# Side-chain preferences of an antibody Fv modelled against an ABM domain-containing protein

The target was an ABM domain-containing protein from Actinomycetes, or possibly one domain of it, with the sequence: MIRIRGELVCADAAESDAVDHHLPEHAERTRAEPGCLAFEVVPTADPLVWRVDELFRDDDAVGAHRERMDGSAWARATAGIERRYAQVVTEAETG

The starting binder was an antibody Fv with these heavy and light variable domains: VH: QVQLVQSGAEVKKPGASVKVSCKAFGYTFTSYFIHWVRQAPGQGLEWVGWILPNYGFTNYAQKFQGRVTMTRDTSISTAYMELSRLRSDDTAVYYCAREDKQSWGLDIWGQGTMVTVSS VL: DIQMTQSPSSVSASVGDRVTIACRASESISTFLNWYQQRPGKAPQLLIYAASTLQSGVPSRFSGSGSGTDFTLTINSLQPEDFATYYCQQTSFLPGTFGGGTKLEIK

Folding the sequences together gives this model.
């Protein structure tokens, strides 16, 4: 399993509004991906900062997620937003 | 009211196992990571592992790999930690705690369960 | 695992004093640092997250600062209930690691 955490750091209210507007569809599509085990994007006490917490089955699932996002409405609307990643990899248990 | 309530104190002999329960109230149990953290007498905090109750995904500290098992029963909103082949240096208070989605911190803690391992 | 070093390990102070506690990470953790307060015989409580944001219900005499590798917790005008052990925790890398703690004792 691969856990990815980070922040979207908006420059202004317009960027934060773009996150808020596009997030419901982006979250729905992400959670529908077979390899997505958990997906959260939540506001913080700072109205310009959003926390991202994602859990994927494996590297192939992360790759599939990135490929689906490429060119999406979410990707276009949030392209200019600074991302601070706290990348963490949790090894999957082997059966 | 959001809270975590743990099972009572345990006294065990070396080589035995212990299973501690952690019951959640007042929030959606399945959507939050539950961490287990222990504290030996007079010592600091030591992370044992987490469970995501939704599918029962777990991650354990390497030190405990092979001796710890974290499970849950979603029908009663309860998480469990079982530690096997107990040693005297496993004597500690064991806490369960919820990881908050905003802070990534442990915002709600159980009251702790004292586990004493002595011959 | 990332190492978190707290200093001092203990400090003695009086009611009304201003105290600072330091936490240093072995690698940059940006602002992904939390502070906990643990009163004797109690579970820890989340005090500050994201280096400087107060958890709901935490008095304004507490403040946090820092980014990268060096962080501080400041308590202005100590109250009797502030005599406790304070832990930092990094949340940038899993497993999230705790500092060794700083015990704040009454002088």
């Amino acid at each position: 399993m691969i856990r990815i955490r980070g922040e979207l750091v908006c420059a202004d209210a317009a960027e934060s509004d773009a996150v808020d507007h596009h997030l419901p569809e982006h979250a729905e599509r992400t959670r529908a991906e077979p390899g997505c085990l958990a997906f959260e994007v939540v506001p913080t006490a700072d109205p310009l900062v959003w926390r991202v917490d994602e859990l994927f089955r494996d590297d192939d699932a992360v790759g599939a997620h990135r490929e689906r996002m490429d060119g999406s409405a979410w990707a276009r609307a949030t392209a200019g937003i600074e991302r601070r990643y706290a990348q963490v990899v949790t090894e999957a248990e082997t059966g | 009211q959001v809270q975590l309530v743990q099972s009572g104190a345990e006294v065990k002999k070396p080589g035995a196992s212990v299973k501690v329960s952690c019951k959640a109230f007042g929030y959606t149990f399945t959507s939050y990571f539950i961490h287990w953290v222990r504290q030996a007498p007079g010592q600091g905090l030591e992370w044992v592992g987490w469970i995501l109750p939704n599918y029962g995904f777990t991650n354990y500290a390497q030190k405990f790999q092979g001796r710890v098992t974290m499970t849950r029963d979603t029908s009663i909103s309860t998480a469990y930690m079982e530690l096997s082949r107990l040693r005297s240096d496993d004597t500690a208070v064991y806490y369960c705690a919820r990881e908050d989605k905003q802070s990534w911190g442990l915002d709600i803690w159980g009251q702790g369960t004292m586990v004493t391992v002595s011959s | 695992d990332i190492q978190m070093t707290q200093s001092p390990s203990s400090v003695s102070a009086s009611v009304g004093d201003r105290v600072t506690i330091a936490c240093r990470a072995s690698e940059s953790i940006s602002t992904f640092l939390n502070w906990y307060q643990q009163r004797p015989g109690k579970a820890p409580q989340l005090l500050i997250y994201a280096a400087s944001t107060l958890q709901s219900g935490v008095p304004s005499r507490f403040s946090g600062s820092g980014s990268g590798t060096d962080f501080t917790l400041t308590i202005n005008s100590l109250q009797p209930e502030d005599f406790a052990t304070y832990y930092c925790q990094q949340t940038s890398f899993l497993p999230g690691t705790f500092g060794g703690g700083t015990k704040l004792e009454i002088k």

The modelled site lay mainly on the target's β-strands, where Arg3, Arg5 and Arg51 were accompanied by the acidic Glu7, Glu40 and Asp53. Target Leu37, with Met1 from a loop, offered a nonpolar patch. Residues are numbered sequentially along each chain, rather than by an antibody scheme, and those of the binder are labelled heavy or light.

All structures and effects described here came from computation, and none was measured in the laboratory. Each trial was compared with the parent sequence, meaning the best design up to that point.

## 1. Tryptophan in place of heavy Phe57

Heavy Phe57, in CDR-H2, rested against target Met1 and Leu37. With tryptophan in its place, the variant was predicted to bind worse and was set aside. The complex could not be modelled reliably, so the new contacts were unknown, but the larger indole may have fitted this nonpolar patch less well.

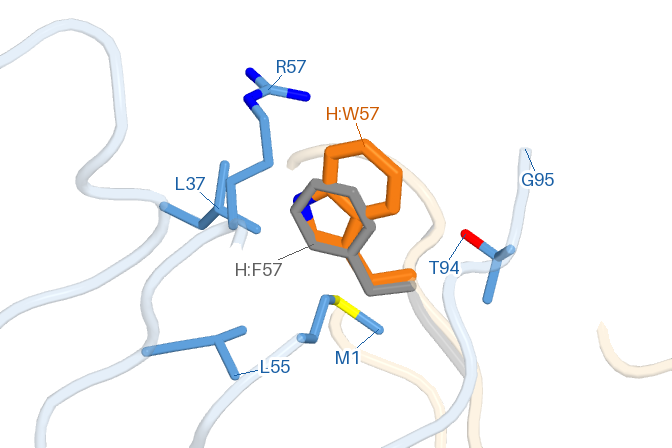
Tryptophan (orange) in place of heavy Phe57 (gray), with target residues including Met1, Leu37 and Leu55 in blue. Throughout, dashed lines are the polar contacts of just the one model drawn; the text goes by what most predictions agree on, which may be fewer bonds.

## 2. Glutamate in place of heavy Trp104

In CDR-H3, heavy Trp104 lay against target Arg5, Gly6 and Arg51. Glutamate here was predicted to diminish binding greatly, and tryptophan was retained. No dependable structure emerged. Although an acid might seem suited to two arginines, a broad aromatic ring can stack on their guanidinium groups and cover the backbone at a glycine, which a small carboxylate probably could not replicate.

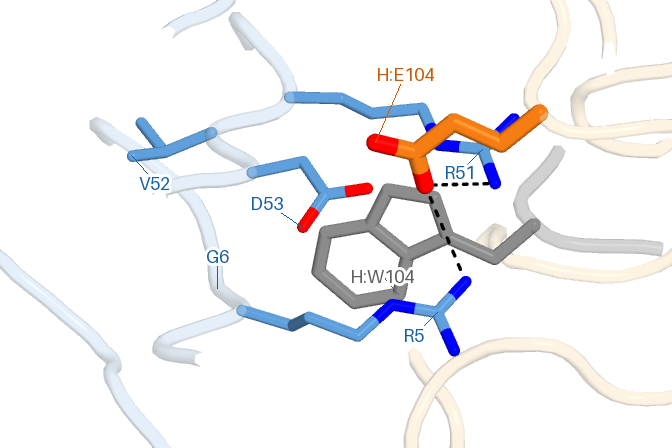
Glutamate in place of heavy Trp104, beside target Arg5, Gly6, Arg51 and Asp53.

## 3. Tyrosine in place of heavy Phe57

This substitution added a hydroxyl to the ring that touched target Met1 and Leu37. The predicted effect was negative, so phenylalanine stayed. The variant's placement on the target was uncertain, though a polar group may have been costly to bury between methionine and leucine side chains.

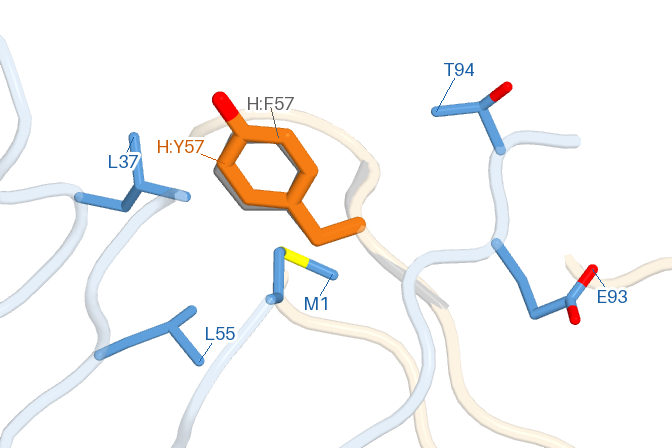
Tyrosine in place of heavy Phe57, near target Met1, Leu37 and Leu55.

## 4. Glutamine in place of heavy Glu99

Heavy Glu99, in CDR-H3, formed salt bridges with target Arg3 and Arg5 while lying close to the like charge of target Asp53. The glutamine variant, similar in shape but neutral, was a poorer predicted binder and was dropped. Its contacts could not be assigned. Presumably the attraction to the arginines had outweighed any repulsion from the aspartate.

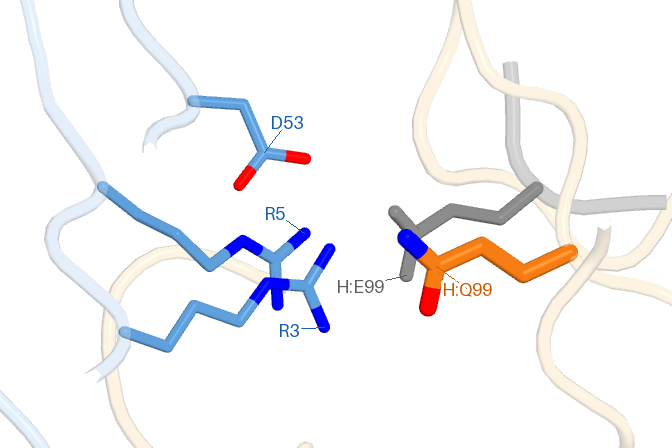
Glutamine in place of heavy Glu99, with target Arg3, Arg5 and Asp53.

## 5. Leucine in place of heavy Gln102

Heavy Gln102, also in CDR-H3, hydrogen-bonded to the backbone of target Pro43 and touched target Thr44, while its own backbone bonded to target Arg51. Leucine was predicted to diminish binding and was not kept. No trustworthy model of the complex resulted, but leucine's side chain cannot form hydrogen bonds, so losing the bond to Pro43 was a plausible cause.

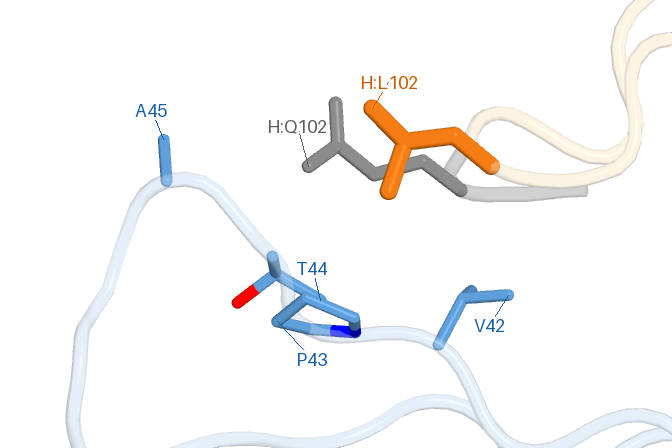
Leucine in place of heavy Gln102, alongside target Val42, Pro43, Thr44 and Ala45.

## 6. Alanine in place of light Ser92

Light Ser92, in CDR-L3, only grazed target Ala86, Gln87 and Val88. Alanine was predicted to boost binding and entered the parent sequence. It brushed the same residues just as lightly, so the contacts did not explain the gain. One possibility was that this position preferred a nonpolar side chain to an unpaired hydroxyl.

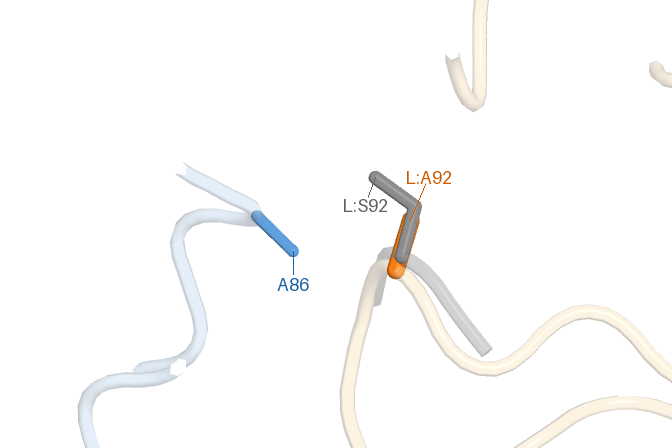
Alanine in place of light Ser92, near target Ala86.

## 7. Asparagine in place of heavy Tyr55

Heavy Tyr55, in CDR-H2, leaned on target Leu37. The asparagine variant was a better predicted binder and became the parent sequence. Heavy Asn55 hydrogen-bonded to the backbone of Leu37, while elsewhere heavy Asn59 lost its contact with target Thr90. A short amide reaching the main chain was apparently worth more here than an aromatic contact.

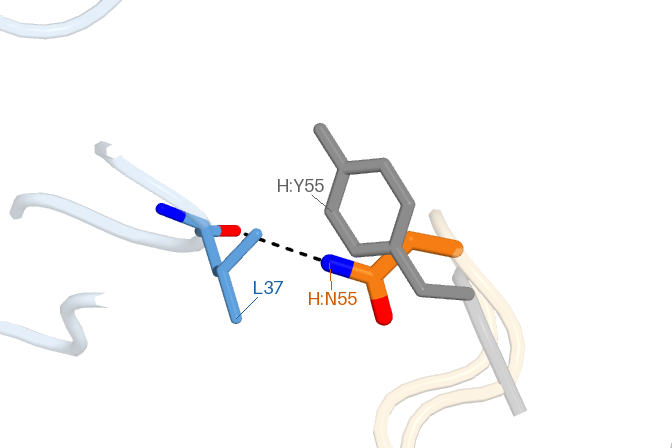
Asparagine in place of heavy Tyr55, beside target Leu37.

## 8. Tyrosine in place of light Phe32

Light Phe32, in CDR-L1, sat against target Glu7 and Ala86. With tyrosine the Fv was predicted to bind worse, and the parent sequence stood. The new ring kept both contacts, reached target Arg51 and hydrogen-bonded to Glu7, so the contacts alone did not account for the loss. The new bond may not have repaid the cost of stripping water from the hydroxyl and carboxylate.

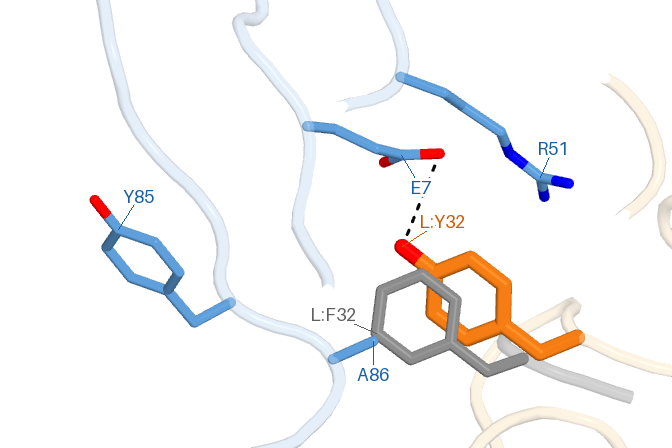
Tyrosine in place of light Phe32, with target Glu7, Arg51, Tyr85 and Ala86.

## 9. Leucine in place of heavy Phe33 and aspartate in place of light Thr91

Heavy Phe33, in CDR-H1, contacted target Arg3 and Leu55, and light Thr91, in CDR-L3, bonded through its backbone to target Arg5. Together the substitutions had a negative predicted effect, and neither was kept. Heavy Leu33 made only glancing contact with Arg3, light Asp91 preserved the backbone bond without adding a salt bridge, and heavy Trp104 gained contact with target Asp53. Lost aromatic packing was a possible cause, although the substitutions were not tested separately.

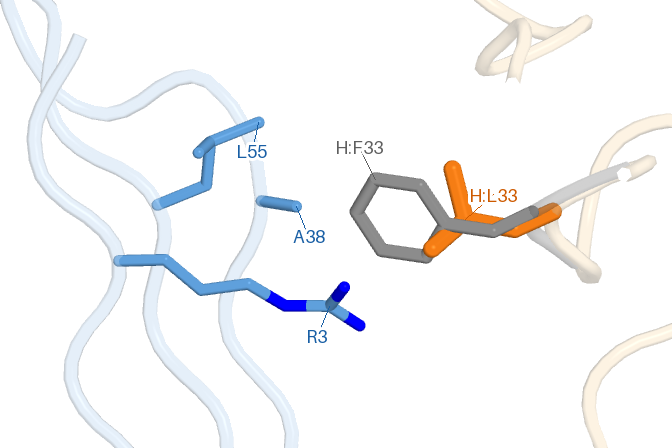
Leucine in place of heavy Phe33, with target Arg3, Ala38 and Leu55.

## 10. Phenylalanine in place of heavy Asn54

Heavy Asn54, in CDR-H2, had no persistent contact with the target. The predicted effect of phenylalanine was roughly neutral, and the parent sequence was unchanged. The ring found no lasting partner either, which suggested that this position contributed little to the interface.

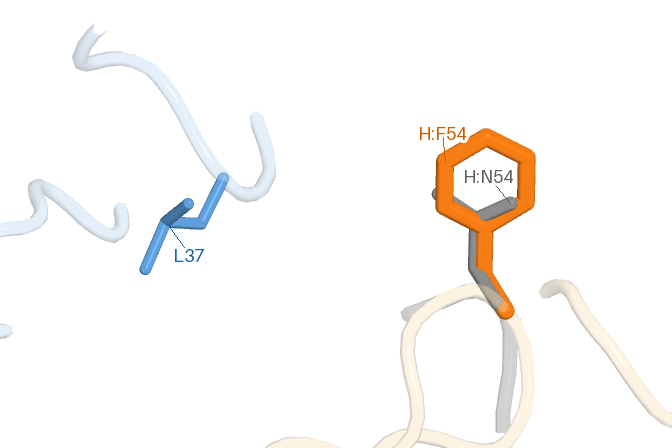
Phenylalanine in place of heavy Asn54, shown with target Leu37.

## 11. Isoleucine in place of light Ala92 and phenylalanine in place of light Leu94

In the parent sequence, light Ala92 skimmed target Gln87 and Val89, and its CDR-L3 neighbour light Leu94 rested on Val89. The double variant was predicted to bind better, and both substitutions were carried forward. Light Ile92 now pressed against target Arg5, light Phe94 spanned target Arg3, Val89 and Glu91, and heavy Phe33 gained contact with target Ala38. The larger nonpolar side chains probably covered the surface more fully, but neither could be credited alone.

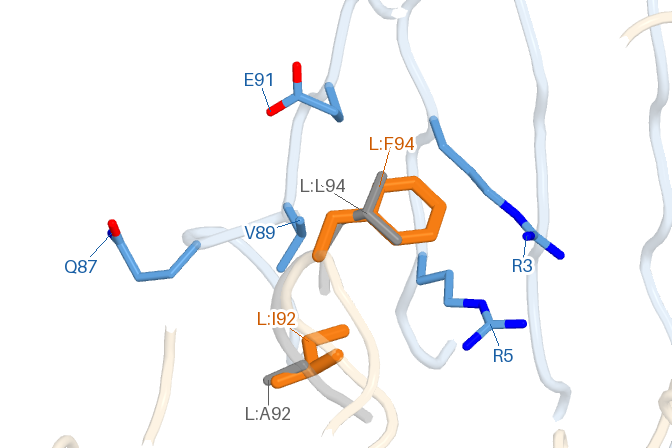
Isoleucine in place of light Ala92 and phenylalanine in place of light Leu94, with target Arg3, Arg5, Gln87, Val89 and Glu91.

## 12. Lysine in place of heavy Phe57 and tyrosine in place of heavy Trp104

Heavy Phe57 covered target Met1 and Leu37, and heavy Trp104 covered target Arg5, Gly6 and Arg51. This variant was a far poorer predicted binder and was discarded. Its binding geometry remained unresolved. A charge on the nonpolar patch, a smaller ring against the arginines, or both could have been responsible.

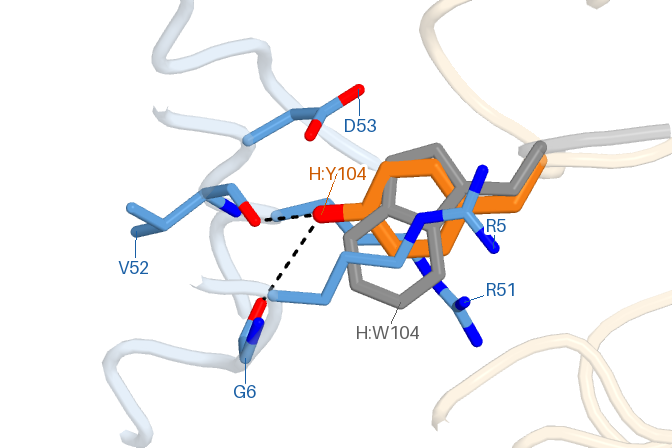
Tyrosine in place of heavy Trp104, with target Arg5, Gly6 and Arg51.

## 13. Isoleucine in place of heavy Glu99

A branched hydrocarbon replaced the carboxylate that paired with target Arg3 and Arg5 near target Asp53. The predicted effect was strongly negative, so glutamate remained. No reliable contacts could be read. As with glutamine, loss of the salt bridges was the likely reason, and isoleucine could not even offer the arginines a side-chain hydrogen bond.

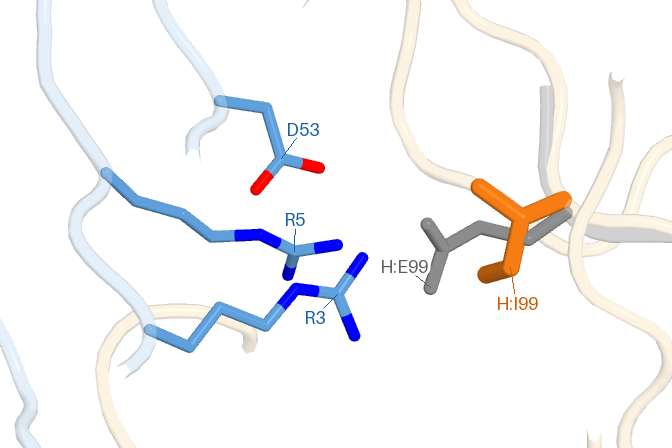
Isoleucine in place of heavy Glu99, overlaid on the parent's modelled structure with target Arg3, Arg5 and Asp53.

## 14. Glutamate in place of both heavy Trp104 and light Phe94

Heavy Trp104 adjoined target Arg5, Gly6 and Arg51, while light Phe94 met target Arg3, Val89 and Glu91. The two glutamates were predicted to diminish binding severely and were rejected. The model settled on no clear arrangement. The heavy-chain substitution had been very damaging alone in trial 2 and may have sufficed here, leaving the light-chain contribution unknown.

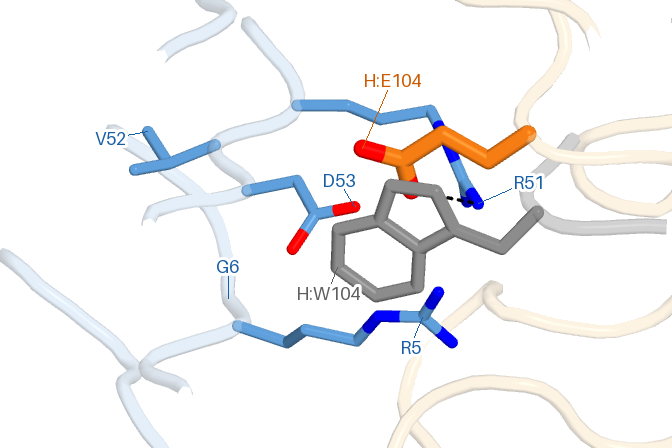
Glutamate in place of heavy Trp104, with target Arg5, Gly6, Arg51 and Asp53.

## 15. Tryptophan in place of heavy Phe33 and glutamine in place of heavy Trp104

Heavy Phe33 touched target Arg3, Ala38 and Leu55, and heavy Trp104 still lay on target Arg5, Gly6 and Arg51. The variant was predicted to bind far worse and was not adopted. It could not be placed on the target with any certainty. Removing the indole from heavy position 104 was a likely cause, although crowding at heavy position 33 could not be excluded.

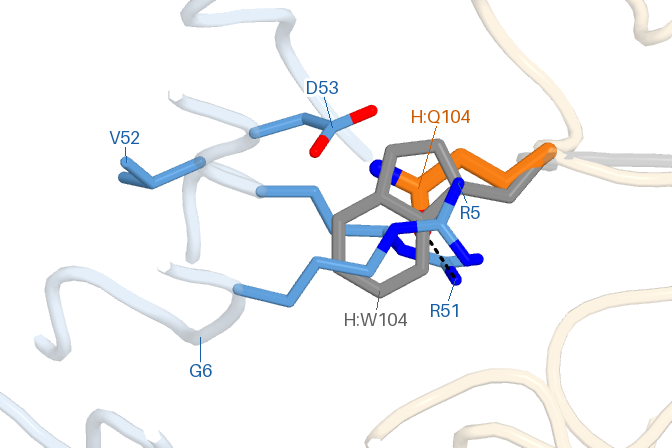
Glutamine in place of heavy Trp104, near target Arg5, Gly6 and Arg51.

## The resulting design and the target's preferences

The best design overall was that of trial 11: VH: QVQLVQSGAEVKKPGASVKVSCKAFGYTFTSYFIHWVRQAPGQGLEWVGWILPNNGFTNYAQKFQGRVTMTRDTSISTAYMELSRLRSDDTAVYYCAREDKQSWGLDIWGQGTMVTVSS VL: DIQMTQSPSSVSASVGDRVTIACRASESISTFLNWYQQRPGKAPQLLIYAASTLQSGVPSRFSGSGSGTDFTLTINSLQPEDFATYYCQQTIFFPGTFGGGTKLEIK

It carried asparagine in place of heavy Tyr55, isoleucine in place of light Ser92 and phenylalanine in place of light Leu94. It was predicted to bind far better than the starting Fv, and its interface was modelled with moderate confidence.

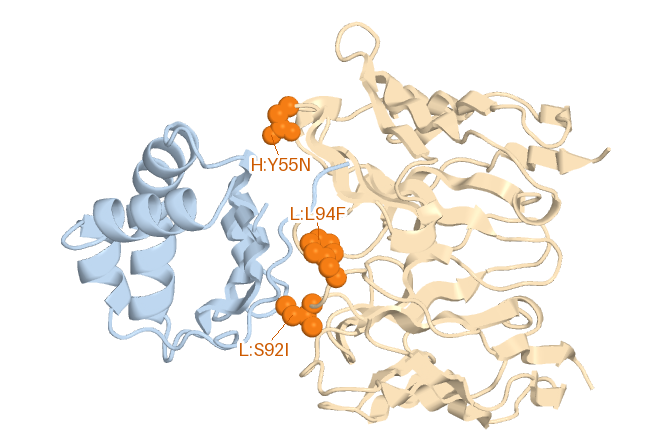
The whole final complex, with the target in pale blue, the binder in pale orange and the side chains that differ from the start as orange spheres.

The predictions favored a binder that met target Arg3, Arg5 and Arg51 with both charge and broad rings: glutamate at heavy 99 for salt bridges and tryptophan at heavy 104 for packing. Around this centre, they favored amides that bonded to the target's backbone, namely asparagine at heavy 55 and glutamine at heavy 102, and plain phenyl rings at heavy 57 and light 32. Phenylalanine at heavy 33 and bulky nonpolar residues at light 92 and 94 were also favored, though only on the evidence of paired substitutions.

The changes to avoid, by the same predictions, were removing the charge at heavy 99, the indole at heavy 104 or the amide at heavy 102, enlarging the ring at heavy 57, and adding a ring hydroxyl at heavy 57 or light 32.